User: The target is a bacterial reactive intermediate/imine deaminase.

Target sequence: MEEKHAFQTDKAAITGGPYSQAIIHNGLIYTSGQGAIDPKTNQISLGTIEEESKLAMENLRIILEEAGSSLDKVLKVTVYLIDMREYGRFNEVYKKFFEKNPPARTCVQAAKLPFGARVEIDVIACV

Starting binder sequence: GMTPEEIRRMVEAWAKRKGYDAAEVEYALSMLAKYAKRIGRMVDSGELTREEADRLSRIVLSQYA

Backbone model:
Amino acid sequence: MEEKHAFQTDKAAITGGPYSQAIIHNGLIYTSGQGAIDPKTNQISLGTIEEESKLAMENLRIILEEAGSSLDKVLKVTVYLIDMREYGRFNEVYKKFFEKNPPARTCVQAAKLPFGARVEIDVIACV
Amino acid sequence: GMTPEEIRRMVEAWAKRKGYDAAEVEYALSMLAKYAKRIGRMVDSGELTREEADRLSRIVLSQYA
Repeated sequence: MEEKHAFQTDKAAITGGPYSQAIIHNGLIYTSGQGAIDPKTNQISLGTIEEESKLAMENLRIILEEAGSSLDKVLKVTVYLIDMREYGRFNEVYKKFFEKNPPARTCVQAAKLPFGARVEIDVIACV
Repeated sequence: GMTPEEIRRMVEAWAKRKGYDAAEVEYALSMLAKYAKRIGRMVDSGELTREEADRLSRIVLSQYA
């Protein structure tokens, strides 16, 4: 049985909480939820749904690539939006990151996200 | 630079202005500490000069002012 192991890169947002940036086990990588944290400063950078979605997706891309994966290896995406009225605007940003064979996705409205962020996203991908 | 106590007070004041709770304060302080360690490693590796690291630290801390 292979032990799970934590994966972390300083090139993306690193968590302020009691959990790993990502976990790798049996050829899969499971990321923590990514949001509006600027990967260069590791600080909160709230904005429009477009700005926050781009940051979330860029953090995911960096984590995956640093782990030897990529966005095209993503199997499942989970999206938490604070306001489903922004669903269409979110989708316009999101689709630019997944052009061919997009992964499975769940998107739901959350009652609250940390720091009042508009979006948080996690993924499961092949490594 | 700022002492850990001064940084905490600054983050707490910032959190009060934004309506963030105590858990969010601890999260922000943890993110600042991890950034400081990242900057330190970049100085040790030669990726940053001490002067560049000091400038980046000031910019980041200004977000809480």

All structures and binding outcomes discussed here are computed predictions, not measurements.

Should binder tyrosine 64 to phenylalanine be considered a gain-of-binding variant?

Reply: No, it is predicted to lose binding heavily. Tyr64, in helix 3, rests against target Gln43 and hydrogen-bonds to it. Phenylalanine lacks the hydroxyl, which may matter, but no reliable complex emerges to show why. The starting design remains the template, the best so far, on which each variant is built.

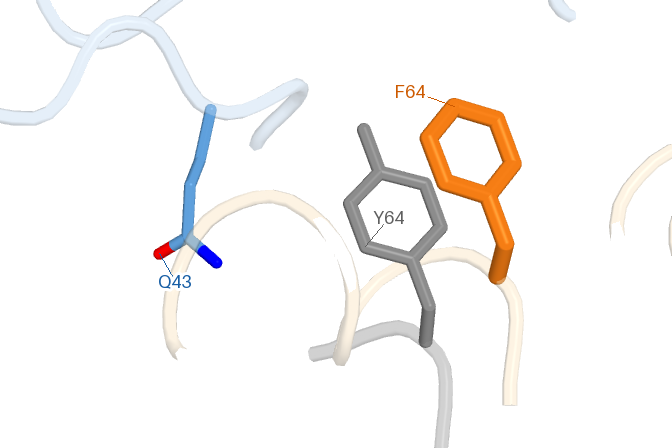
Tyrosine 64 to phenylalanine beside target Gln43, with the old side chain gray, the new one orange and the target blue. These views use one predicted model apiece and draw its polar contacts as dashes; a bond that most other predictions lack is treated as absent in the text.

User: Would the tyrosine 27 to tryptophan variant bind less well than the template?

Reply: No, it is predicted to bind better, and becomes the template. In helix 2, Tyr27 touches target Gly16, Gly17 and Phe115 and hydrogen-bonds to Tyr19 and the Gly16 backbone. Trp27 instead lies against target Pro114 and Phe115, suggesting that nonpolar contact outweighs those bonds.

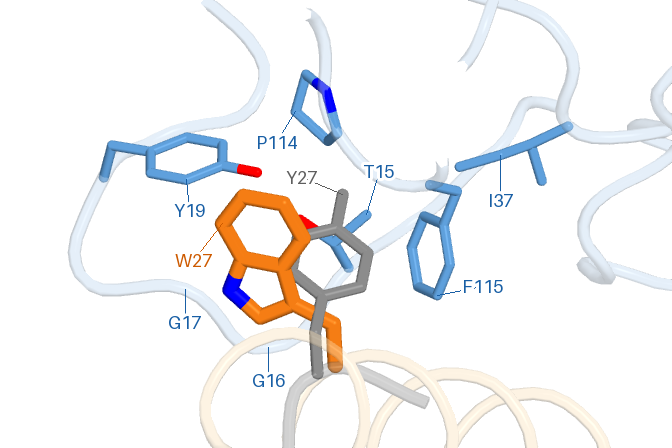
Tyrosine 27 to tryptophan among target Gly16, Tyr19, Pro114 and Phe115.

User: Is arginine 41 to leucine likely to gain or lose affinity?

Reply: It is expected to lose a great deal. Arg41, in helix 2, forms a salt bridge with target Asp10. Uncharged leucine cannot, which may be why the binder has no dependable placement.

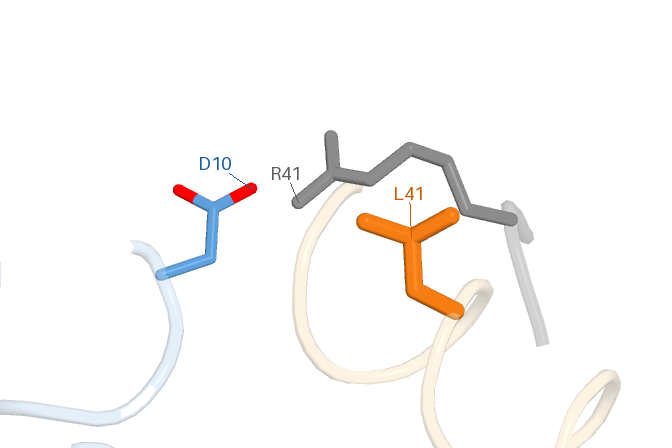
Arginine 41 to leucine near target Asp10.

User: Is the arginine 38 to leucine variant a weaker or stronger partner?

Reply: Far weaker, the prediction suggests. From helix 2, Arg38 hydrogen-bonds to the target backbone at Asp10, Pro39 and Lys40. Leucine's side chain cannot tie those loops together, a plausible reason why the variant's docking is uncertain.

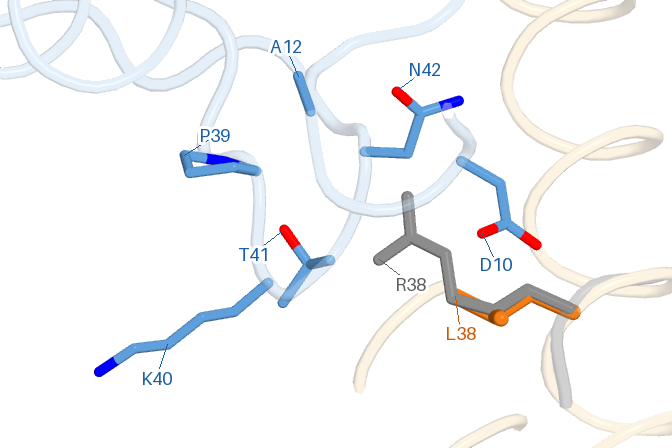
Arginine 38 to leucine, overlaid on the template's pose, with target Asp10, Pro39 and Lys40.

User: Would tyrosine 20 to phenylalanine strengthen the binder's grip?

Reply: No, the modelled grip weakens sharply. Tyr20, in a binder loop, leans on target Phe115 and hydrogen-bonds to its backbone. Phenylalanine keeps the ring yet gives no trustworthy complex, so the hydroxyl probably matters.

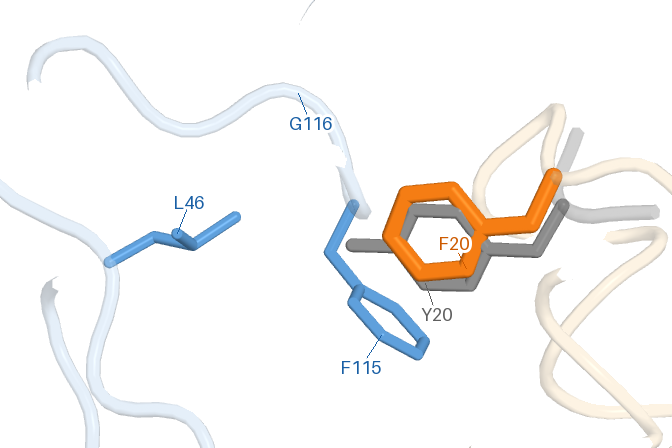
Tyrosine 20 to phenylalanine with target Leu46, Phe115 and Gly116.

User: Does glutamine 63 to isoleucine count as a gain-of-binding variant?

Reply: No, it loses much of its predicted binding. Gln63, in helix 3, lies along target Gln43. Branched, nonpolar isoleucine may suit that polar neighbor poorly, though the variant's position is too uncertain to tell.

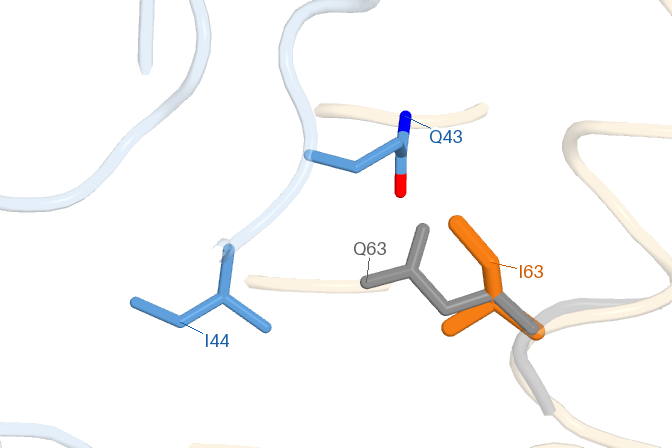
Glutamine 63 to isoleucine, overlaid on the template's pose, with target Gln43 and Ile44.

User: Would valine 60 to serine bind less well than the template?

Reply: No, it is computed to bind better, so Ser60 joins Trp27 in the template. Val60, in helix 3, touches target Thr41 and Gln43, whereas serine hydrogen-bonds to target Asn42. A small hydroxyl side chain seems to suit this polar loop. Binder Tyr64 meanwhile loses its hydrogen bond to target Gln43, so that bond appears dispensable here.

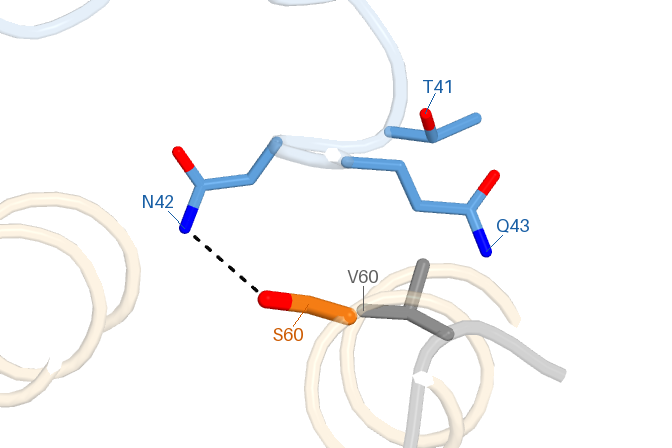
Valine 60 to serine beside target Thr41, Asn42 and Gln43.

User: Assess whether tyrosine 35 to leucine is likely to gain or lose affinity.

Reply: Likely neither; predicted affinity holds, and the template keeps Tyr35. This helix 2 tyrosine contacts target Ile14, Lys40, Thr41 and Asn42 and hydrogen-bonds to the Lys40 backbone. Leucine retains only Ile14. That nonpolar contact may be enough, or shifts at binder Trp27 and Met31 may compensate.

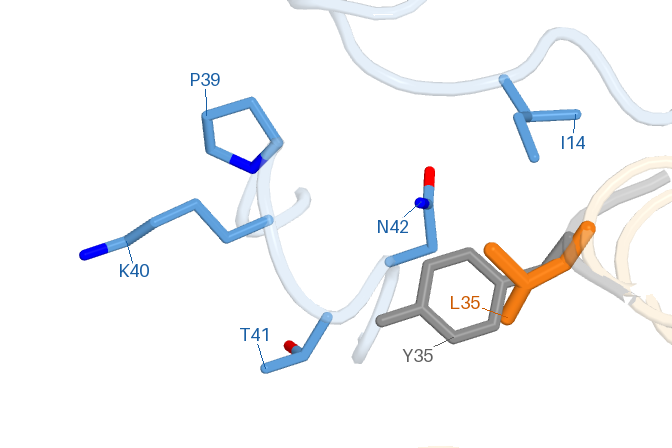
Tyrosine 35 to leucine among target Ile14, Lys40, Thr41 and Asn42.

User: Does isoleucine 59 to tyrosine make a weaker or stronger partner?

Reply: Weaker, by prediction. Both residues reach from helix 3 to target Thr41 and Gln43, and tyrosine adds hydrogen bonds to Gln43, so local contacts do not explain the decline. Changes elsewhere may contribute, including a lost bond between binder Lys34 and target Thr15.

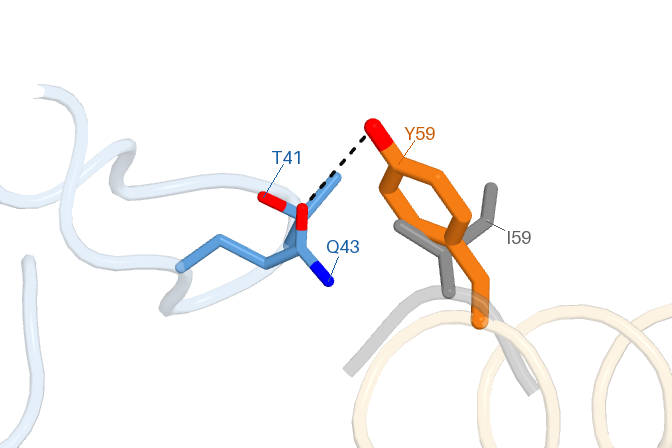
Isoleucine 59 to tyrosine with target Thr41 and Gln43.

User: Would glutamate 24 to glycine tighten the hold on the target?

Reply: No, the predicted hold is far weaker. Glu24 sits against target Phe115 and hydrogen-bonds to its backbone. Glycine removes the side chain and may also loosen helix 2; no convincing bound arrangement remains.

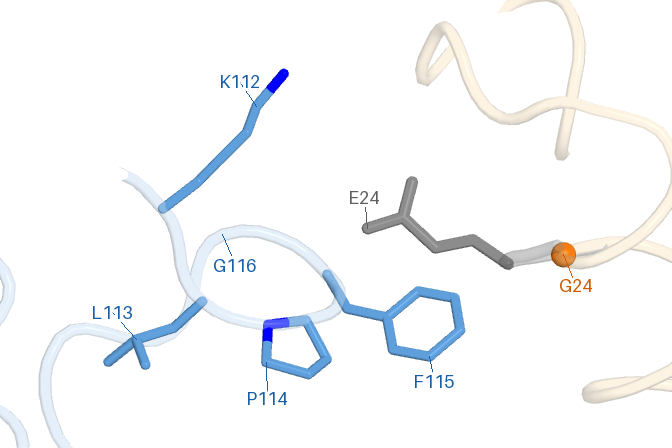
Glutamate 24 to glycine near target Lys112, Pro114 and Phe115.

User: Should serine 60 to threonine be considered a gain-of-binding variant?

Reply: No, it loses predicted binding. Serine's hydrogen bond to target Asn42 gives way to one with the Thr41 backbone. Threonine and valine both branch close to the main chain and both trail serine, so small size may matter alongside the hydroxyl.

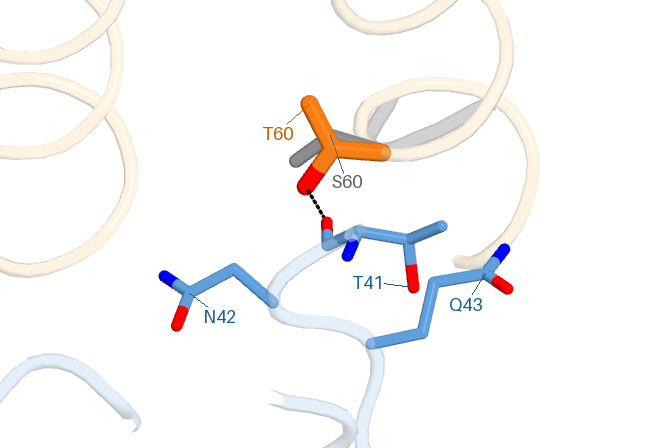
Serine 60 to threonine beside target Thr41, Asn42 and Gln43.

User: Would serine 30 to asparagine bind less well than the template?

Reply: Yes, less well, as modelled. Either residue, in helix 2, touches target Gly16 and hydrogen-bonds to its backbone. The cost may be indirect: binder Trp27 changes partners, and binder Met31 loses its contact with target Ile37 and its backbone bond to target Asn42.

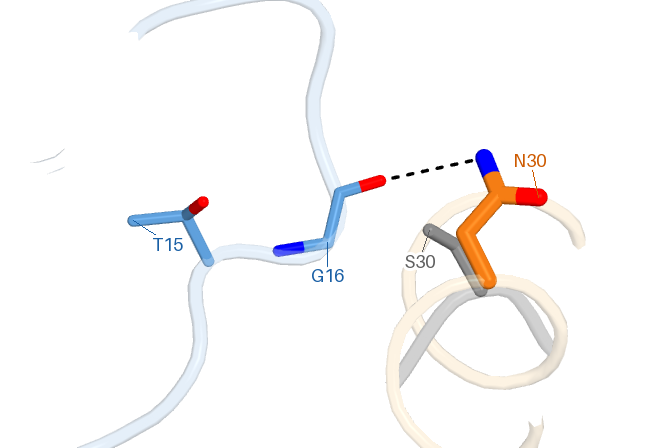
Serine 30 to asparagine with target Thr15 and Gly16.

User: Is glutamate 24 to phenylalanine likely to gain or lose affinity?

Reply: A large loss is predicted. The ring cannot reproduce glutamate's hydrogen bond to the target's Phe115 backbone, and the binder cannot be placed reliably. Since glycine also fares badly, the position probably needs polar bonding more than bulk.

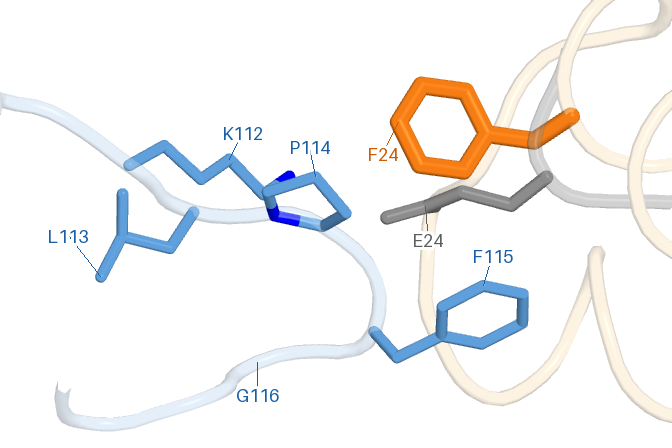
Glutamate 24 to phenylalanine near target Lys112, Pro114 and Phe115.

User: Is the leucine 56 to glutamine variant a weaker or stronger partner?

Reply: Weaker, it appears from the prediction. Leu56 only grazes target Lys40, and glutamine makes no lasting target contact. Binder Met31 and Arg38 both lose interactions, so this helix 3 leucine may support the interface indirectly.

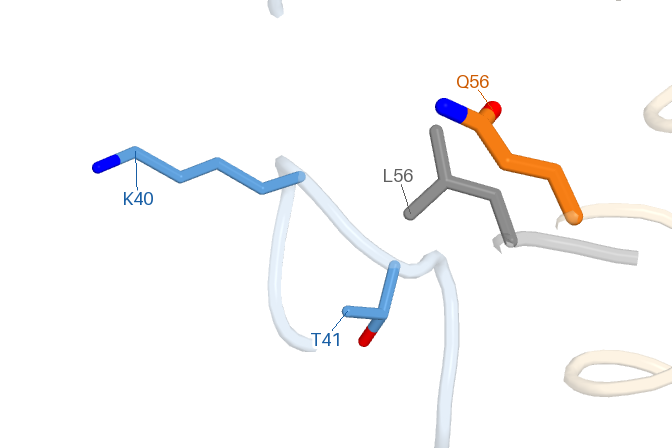
Leucine 56 to glutamine near target Lys40 and Thr41.

User: Would arginine 41 to lysine strengthen the grip?

Reply: No, the computed grip weakens greatly. Lysine preserves the salt bridge to target Asp10, so charge alone seems insufficient. Binder Lys34 loses a bond to target Thr15 and binder Trp27 leaves target Pro114, but the contacts do not clearly explain so large a drop.

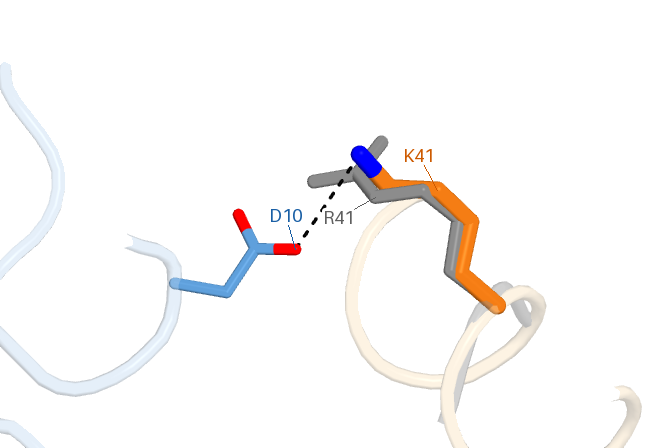
Arginine 41 to lysine beside target Asp10.

User: Should tryptophan 27 to methionine count as a gain-of-binding variant?

Reply: Yes, it gains predicted binding, and Met27 enters the template. It keeps tryptophan's contacts with target Pro114 and Phe115 while giving up Gly16. Binder Ala28 and Met31 now also meet Phe115, and binder Glu24 forms a salt bridge with target Lys112. A slimmer, flexible side chain may let helix 2 settle against this loop.

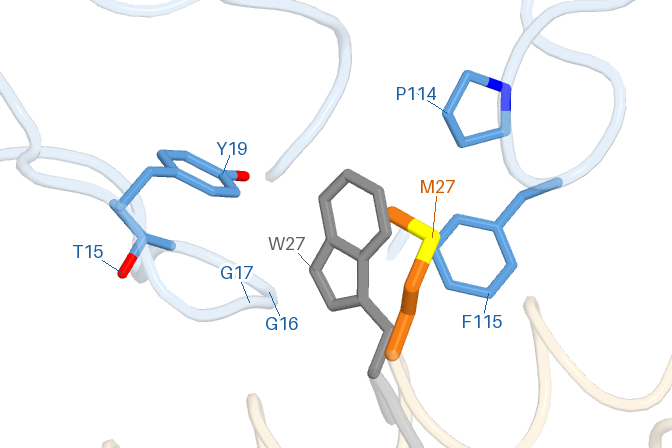
Tryptophan 27 to methionine among target Gly16, Pro114 and Phe115.

User: Would methionine 31 to glutamine bind less well than the template?

Reply: Yes, it is predicted to bind far less well. Met31, in helix 2, nestles among target Ile14, Ile37 and Phe115. Glutamine keeps Ile14 and bonds to the target's Asn42 backbone but loses Ile37 and Phe115. Its amide is probably too polar for this patch.

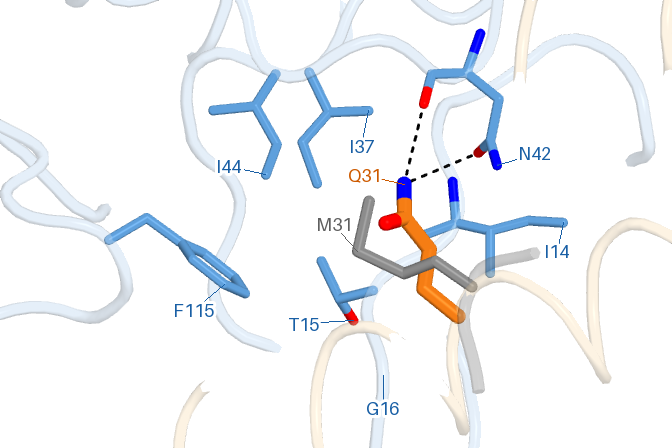
Methionine 31 to glutamine among target Ile14, Ile37, Asn42 and Phe115.

User: Which design ranks best overall?

Reply: The template carrying two replacements, tyrosine 27 to methionine and valine 60 to serine. It is predicted to bind far better than the start, with a confidently modelled interface.

Its sequence: GMTPEEIRRMVEAWAKRKGYDAAEVEMALSMLAKYAKRIGRMVDSGELTREEADRLSRISLSQYA

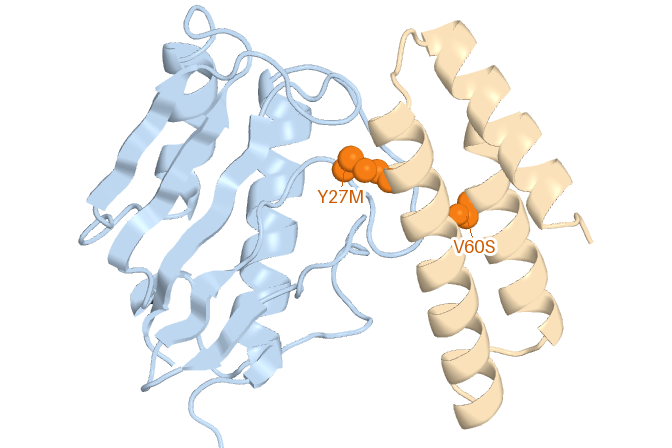
The whole final complex, with the target pale blue, the binder pale orange and the side chains that differ from the start as orange spheres.

User: What does this target want from a binder?

Reply: The predictions favor nonpolar contact around target Phe115, with polar anchors nearby. Methionine suits binder positions 27 and 31, while binder Tyr20 and Glu24 supply hydrogen bonds to the Phe115 backbone. Near target Asp10, they favor arginine at binder positions 38 and 41. Along target Thr41 to Gln43, they favor the binder's small, polar Ser60 together with Ile59, Gln63 and Tyr64. Binder position 35 accepts tyrosine or leucine.

In the binder, the predictions argue against removing the hydroxyls at 20 and 64, losing the polar side chains at 24, 38, 41 and 63, using lysine at 41, putting glutamine at 31 or 56, and the larger residues tried at 30, 59 and 60. Extra hydrogen bonds alone do not guarantee better predicted binding.